# Reading a minibinder interface on guanylate kinase

The target is guanylate kinase from Calditrichota, an enzyme that transfers phosphate from ATP to GMP.

Target sequence: MKFKSPYIVFSAPSGGGKTTIVKTLNARHPETVISVSATTRPIRPNEKDGVDYYFLDKETFEKYIEQGKFLEYEQVHGNYYGTLKEVVERHTAEGKTVLFDIDVNGALSIKKHYPQAILIFLKPPSEQVLIERLKKRKTETEETIRKRLARLPYEYQQAEKFDYIVINDDLEKTIKEIETIILAEK

Starting minibinder, 67 residues: DEAREYREGLRALTQWMEFLMDSRRKGLSDKSQAELRSLFRQLTDFFFSPSQAEGVFREFKRRFLGE

Predicted structure:
């Protein structure tokens, strides 16, 4: 294994390009796996169980909460989302490095469970660039975009607790910087 | 409604300006006064209607930027 930690956790403000970074790293490093969350949201026609999410019914999810099986979980619009400890530990037992694509609160919860985790916050080049990116998202309502923008000060404040803050501007430069952070030299 | 949206916009803009000024005070940001003014204009225009934005910008510019 060539990674400094088996747990690499990414957060970014909404619209910050986190998904592209994580997918690019996974594609370039076959020893990695992207963590798949569990949810109580109903599966959609174009989704696959165990690929997009682990789709659980509410009773099962709540039983898992009671049993302490989640590294982190939250409720969003009446549905639960969470990260199962057993799934993550199965990947690391297989020698994989787990890439997490989660919000700032989830990232801090992962760090609490695994102090060796590397938390990376992906910050846009400027707040102006982020605002312009949010305005261009035509599939979302103005109300949703306002809520995303209003949350950003909180997200930036939580990012002060992260191990690294990386400017996400040029994809290739961002990937190289992240690789410098997470890979063992040589 | 318009009154609720106005109050929510004021709350959001205030949180942004407090964050930006706190970051500069802590040495975590090197934004110039001009850069802060420009960002503040963008945020104001985003959170408020055109008819509201100039007044909000003037009041908050004085409050947070001393202008």

The site is a helical surface where the target's Ile131, Leu149, Ala150, Leu152, Pro153 and Tyr156 lie among charged residues. The binder meets it with Ala12, Trp16 and Phe19 from helix 1, Lys31 from a loop, and Leu39, Leu43, Phe46 and Phe47 from helix 2.

Every structure and outcome here is computed, not measured. Edits are always to the binder, and each design is compared with the template, the best design so far.

## 1. Phe47Asp

Q: What happens when Phe47Asp puts an acid on helix 2?

A: Predicted affinity falls sharply. Phe47 rests against the target's Leu149 and Ala150, whereas the variant cannot be placed reliably. A short, charged side chain is probably a poor cover for that nonpolar patch.

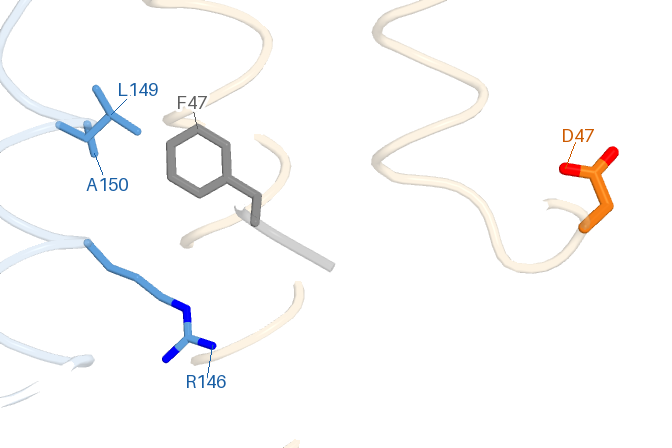
Phe47Asp laid onto the template's pose, with the old side chain gray, the new one orange, and target Arg146, Leu149 and Ala150 blue. Each close-up shows one of several predicted models, with close polar atoms joined by dashes; some don't hold up in repeat predictions, and the text doesn't count them.

## 2. Phe46Val

Q: How does Phe46Val, next door, fare?

A: It is predicted to strengthen binding greatly. Phe46 touches the target's Lys135, Ile145, Arg146 and Leu149. Valine keeps the last two and adds a backbone hydrogen bond to Arg146, which binder Phe47 now also reaches. The smaller residue may let helix 2 settle more snugly. This design becomes the template.

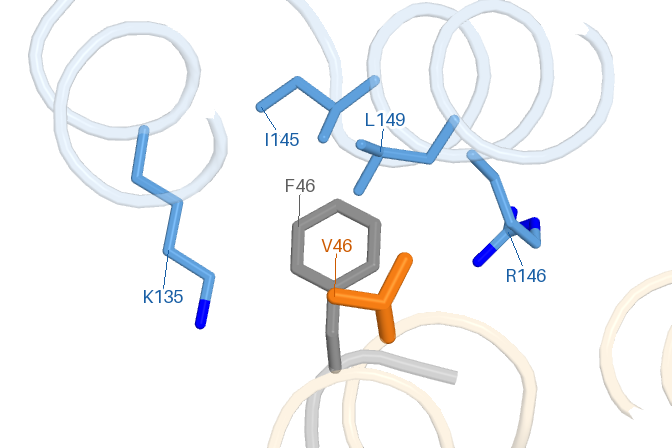
Phe46Val beside target Lys135, Ile145, Arg146 and Leu149.

## 3. Val46Asp + Phe47Tyr

Q: What if Val46Asp + Phe47Tyr makes both positions more polar?

A: The pair is expected to hurt badly. Both original residues lie against the target's Arg146 and Leu149, and no dependable binding mode emerges without them. Burying polar groups may cost more than the nearby arginine repays.

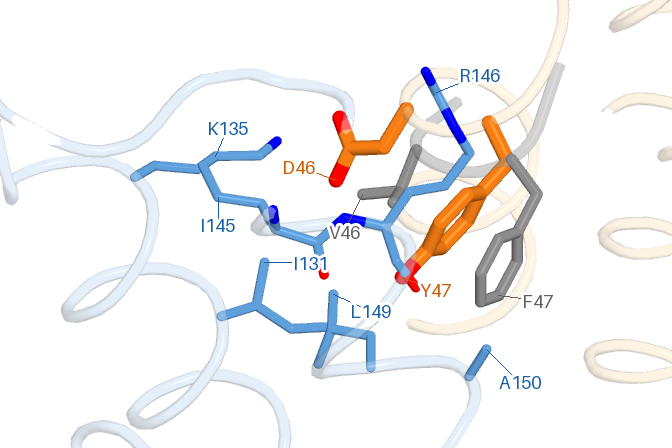
Val46Asp + Phe47Tyr laid onto the template's pose near target Arg146, Leu149 and Ala150.

## 4. Trp16Leu + Phe19Tyr + Val46Ala

Q: What does Trp16Leu + Phe19Tyr + Val46Ala do?

A: It is computed to be highly unfavorable, and its placement is uncertain. Leucine cannot reproduce Trp16's hydrogen bond to the target's Leu149 backbone, alanine offers less surface than valine, and tyrosine adds a hydroxyl near target Tyr156. Any of these could contribute.

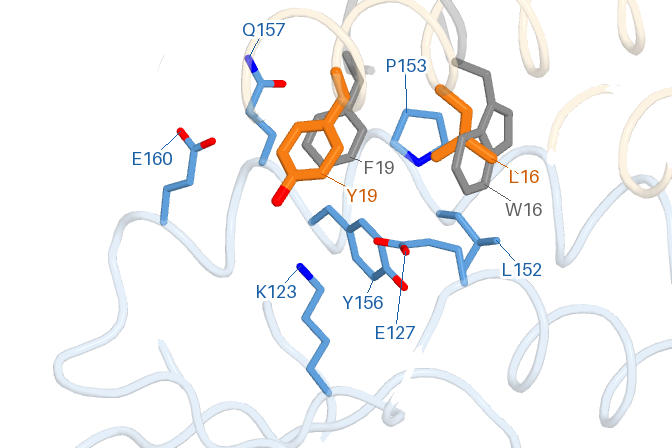
Trp16Leu + Phe19Tyr near target Glu127, Leu152, Pro153 and Tyr156.

## 5. Gln42Leu + Arg62Lys

Q: What should we expect from Gln42Leu + Arg62Lys, on helices 2 and 3?

A: Predicted affinity drops steeply, and the binder finds no convincing position. Gln42 only grazes the target's Gln128 and Ile131, and Arg62 makes no lasting contact, so the contacts do not explain this result.

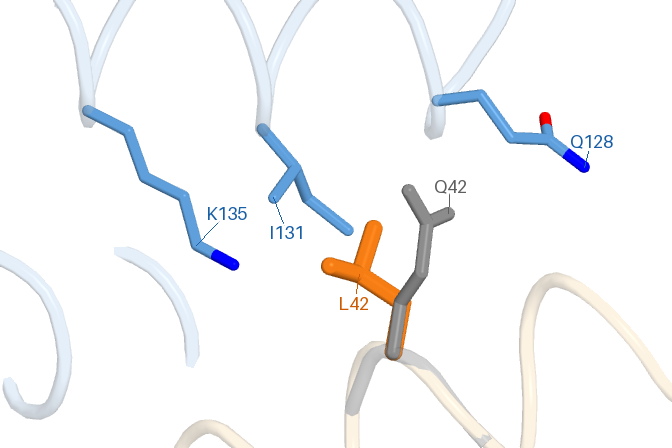
Gln42Leu laid onto the template's pose near target Gln128, Ile131 and Lys135.

## 6. Gln15Ala + Phe19Tyr + Ser23Gln

Q: How does helix 1 take Gln15Ala + Phe19Tyr + Ser23Gln?

A: The set is expected to help. Ala15 sits against target Pro153, which glutamine only brushed. Tyr19 keeps target Tyr156 but leaves Pro153, Gln23 just reaches target Glu160, and binder Lys31 loses a hydrogen bond to target Gln128. The closer fit at position 15 may matter, but no edit is isolated. All three enter the template.

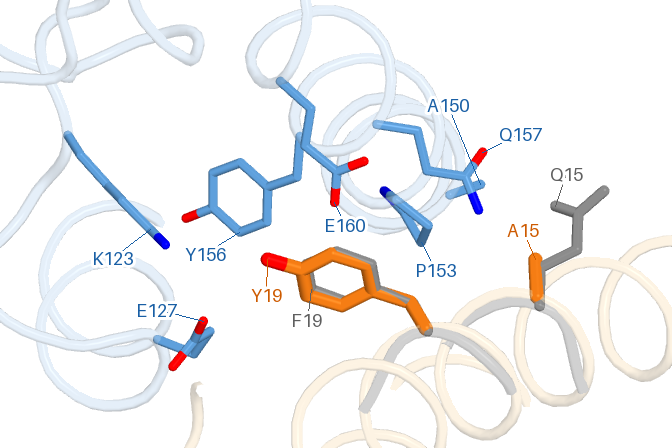
Gln15Ala + Phe19Tyr near target Ala150, Pro153 and Tyr156.

## 7. Gln23Arg

Q: Does the positive charge of Gln23Arg change anything?

A: The edit is predicted to be neutral. Like glutamine, arginine merely skims the target's Glu160, forming no salt bridge. The template keeps Gln23.

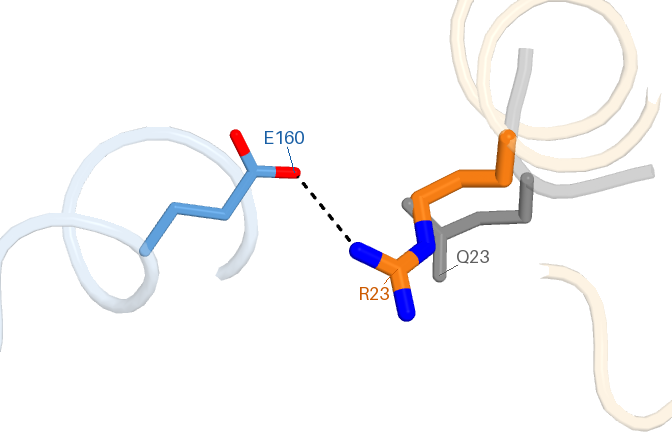
Gln23Arg near target Glu160.

## 8. Tyr19Ile + Lys26Arg + Val46Trp

Q: Where does Tyr19Ile + Lys26Arg + Val46Trp lead?

A: It is predicted to weaken binding greatly. Ile19 trades target Tyr156 for Pro153, and Arg26 forms a salt bridge with target Glu160. Trp46 spreads across the target's Lys135, Glu142, Ile145 and Leu149, rather like the earlier phenylalanine. Bulk there may be costly despite the added contacts, though isoleucine could share the blame.

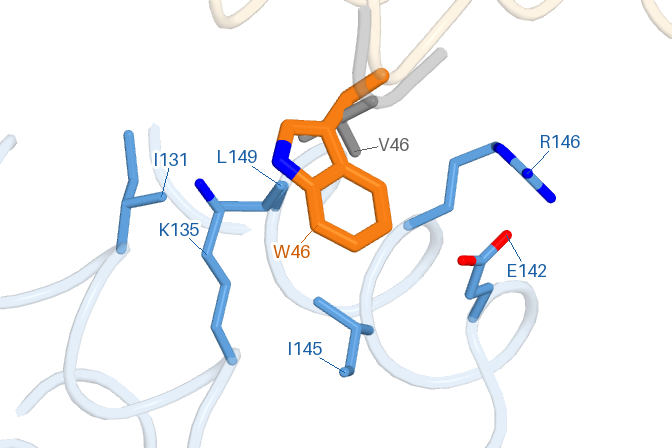
Val46Trp among target Lys135, Glu142, Ile145, Arg146 and Leu149.

## 9. Trp16Leu + Val46Trp

Q: What if Trp16Leu + Val46Trp moves the tryptophan to the other helix?

A: The exchange is predicted to be strongly deleterious, with no trustworthy bound arrangement. It removes the indole lying against the target's Glu127, Leu152 and Pro153, and may crowd valine's place beside target Arg146 and Leu149.

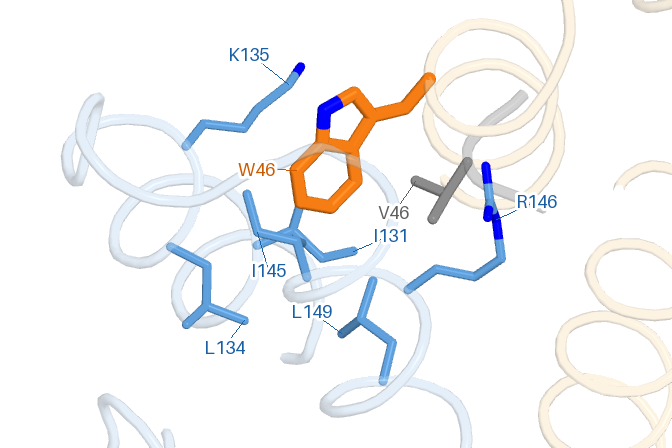
Val46Trp near target Lys135, Ile145, Arg146 and Leu149.

## 10. Tyr19Phe + Gln42Ser + Phe47Ile

Q: How does Tyr19Phe + Gln42Ser + Phe47Ile compare?

A: Predicted affinity falls a long way. Phe19 meets the target's Pro153, Tyr156 and Gln157, and Ser42 hydrogen-bonds to its Gln128. However, Ile47 holds only target Arg146, giving up Leu149 and Ala150, while binder Ala15 and Val46 lose their packing against Pro153 and Arg146, respectively. These losses plausibly outweigh the gains.

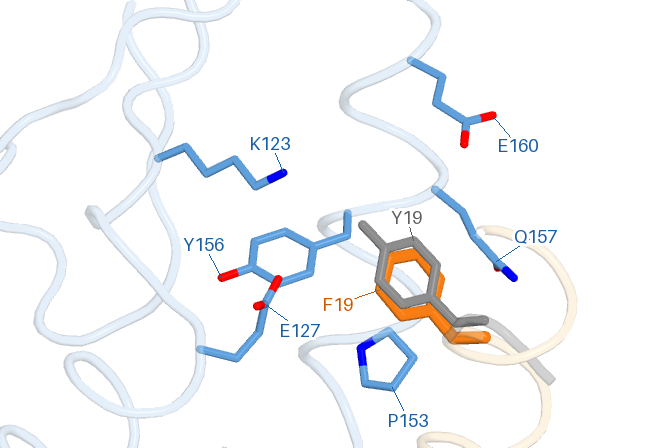
Tyr19Phe beside target Pro153, Tyr156 and Gln157.

## 11. Tyr19Met + Lys26Arg

Q: What comes of Tyr19Met + Lys26Arg?

A: Predicted affinity rises. Where tyrosine meets only target Tyr156, flexible methionine also reaches Leu152 and Pro153. Arg26 turns lysine's glancing contact with target Glu160 into a salt bridge. Either edit could contribute, and both join the template.

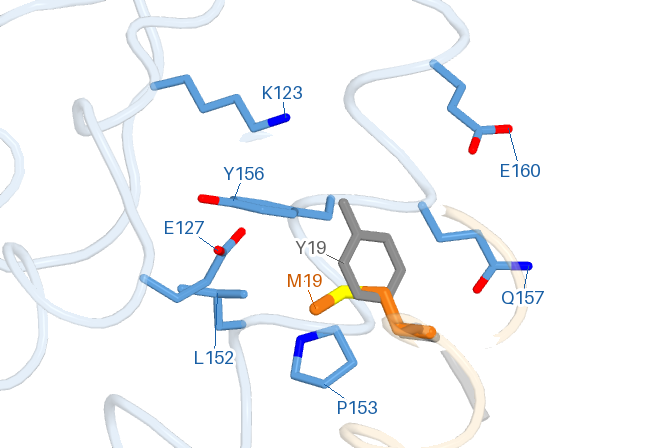
Tyr19Met beside target Leu152, Pro153 and Tyr156.

## 12. Trp16Phe + Leu39His + Gln42His

Q: What about Trp16Phe + Leu39His + Gln42His?

A: This design is computed to be very unfavorable and cannot be positioned with confidence. Phenylalanine lacks the indole NH that can bond to the target's Leu149 backbone. The histidines may also fit poorly where Leu39 meets target Glu127 and Gln128 and where Gln42 skirts the site.

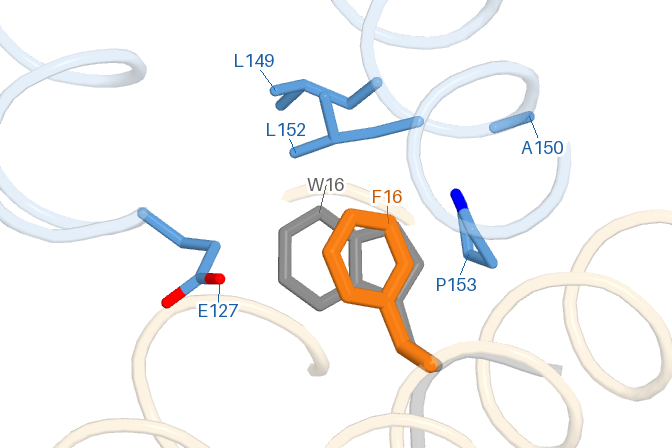
Trp16Phe near target Glu127, Leu149, Leu152 and Pro153.

## 13. Arg26Trp

Q: What follows when Arg26Trp swaps a charge for a ring?

A: The edit is expected to hurt. The salt bridge to target Glu160 disappears, and tryptophan finds no stable contact in return. This single edit suggests that the charge pair is useful.

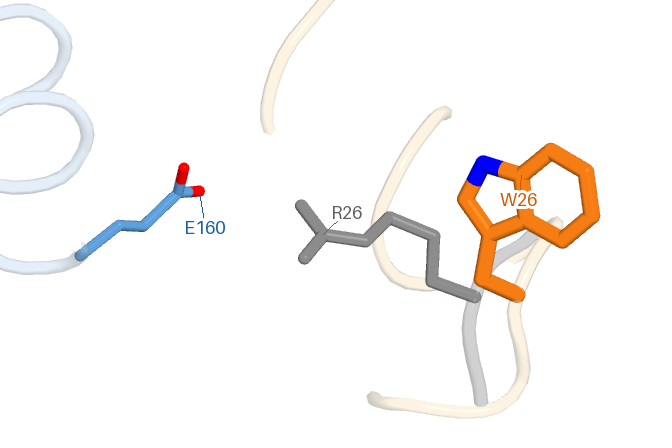
Arg26Trp near target Glu160.

## 14. Met19Ile

Q: How does Met19Ile, an exchange of similarly sized residues, turn out?

A: It is predicted to weaken binding. Isoleucine retains the target's Pro153 and Tyr156 but misses Leu152. Its shorter, branched shape probably lacks methionine's reach.

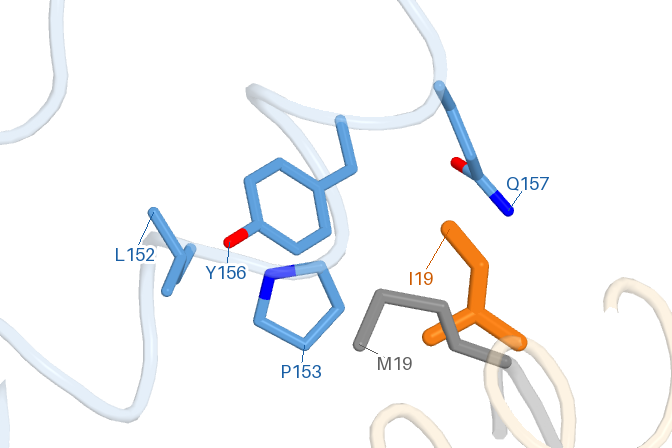
Met19Ile near target Leu152, Pro153 and Tyr156.

## 15. Ala12Gln + Trp16His + Val46Trp

Q: What is the effect of Ala12Gln + Trp16His + Val46Trp?

A: It is predicted to be severely deleterious, leaving no credible complex to inspect. Glutamine brings polar bulk toward target Ala150, histidine offers less surface to target Leu152 and Pro153, and tryptophan replaces the compact valine. Their effects cannot be separated.

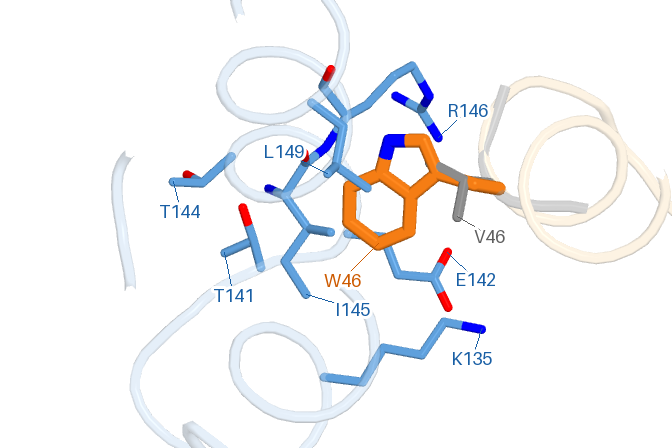
Val46Trp laid onto the template's pose near target Ile145, Arg146 and Leu149.

## 16. Leu39Tyr + Phe47Ile

Q: Suppose Leu39Tyr + Phe47Ile adds one ring to helix 2 and removes another?

A: The pair is expected to hurt greatly, and the binding geometry is unresolved. Tyrosine may be too large for leucine's place by target Glu127 and Gln128, while isoleucine may again leave target Leu149 and Ala150 less covered.

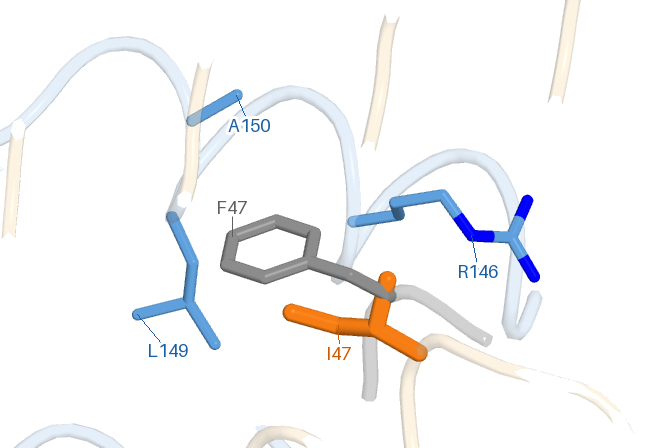
Phe47Ile laid onto the template's pose near target Arg146, Leu149 and Ala150.

## 17. Ala12Met + Arg26Ile

Q: What results when Ala12Met + Arg26Ile makes helix 1 more hydrophobic?

A: Predicted affinity falls heavily. Met12 keeps target Ala150 and adds Arg146, but Ile26 loses hold of target Glu160. The missing salt bridge probably contributes, and bulk at position 12 may add to the cost.

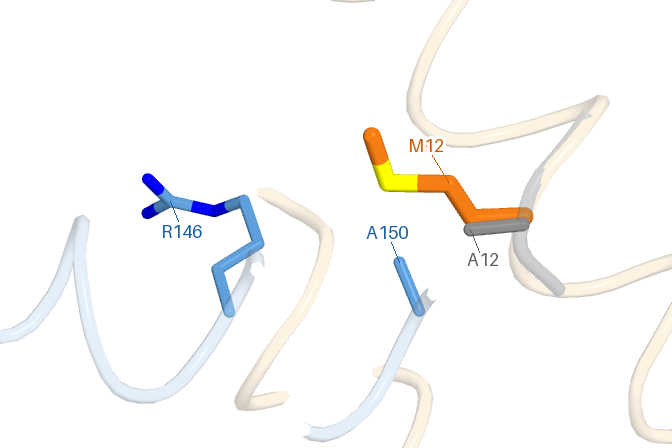
Ala12Met beside target Arg146 and Ala150.

## What this target wants

The best is design 11, predicted to bind far more strongly than the start, from which it differs by Gln15Ala + Phe19Met + Ser23Gln + Lys26Arg + Phe46Val.

Final sequence: DEAREYREGLRALTAWMEMLMDQRRRGLSDKSQAELRSLFRQLTDVFFSPSQAEGVFREFKRRFLGE

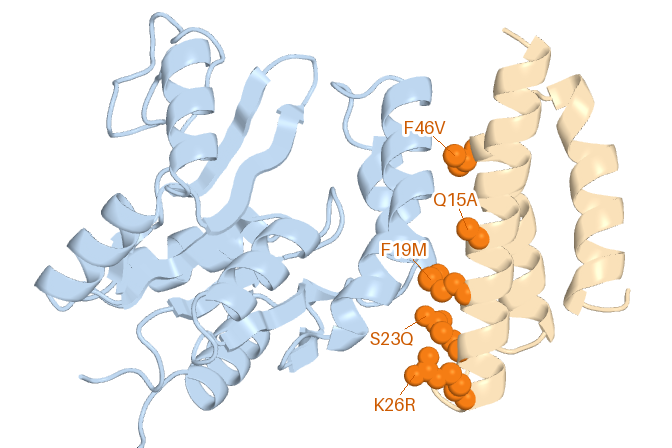
The final complex, with the target pale blue, the binder pale orange and the side chains that differ from the start as orange spheres.

The predictions favor a closely fitted nonpolar center. On binder helix 2, that means compact valine at 46 and phenylalanine at 47, together covering the target's Arg146, Leu149 and Ala150. Binder Leu39 and Leu43 extend the contact to target Glu127, Gln128 and Ile131.

On helix 1, they favor a long, flexible methionine at 19 across the target's Leu152, Pro153 and Tyr156. Trp16, with its broad ring and hydrogen bond, and the small alanines at 12 and 15 also look worth keeping, although these positions change only alongside other edits. At the edges, positive side chains suit the target's acids: binder Arg26 pairs with Glu160, and the unedited Lys31 with Glu127.

The predictions argue against an acid at 47, a large aromatic at 46, isoleucine in place of methionine at 19, and hydrophobic replacements for Arg26. On this surface they reward matching shape and charge more than simply touching more of the target.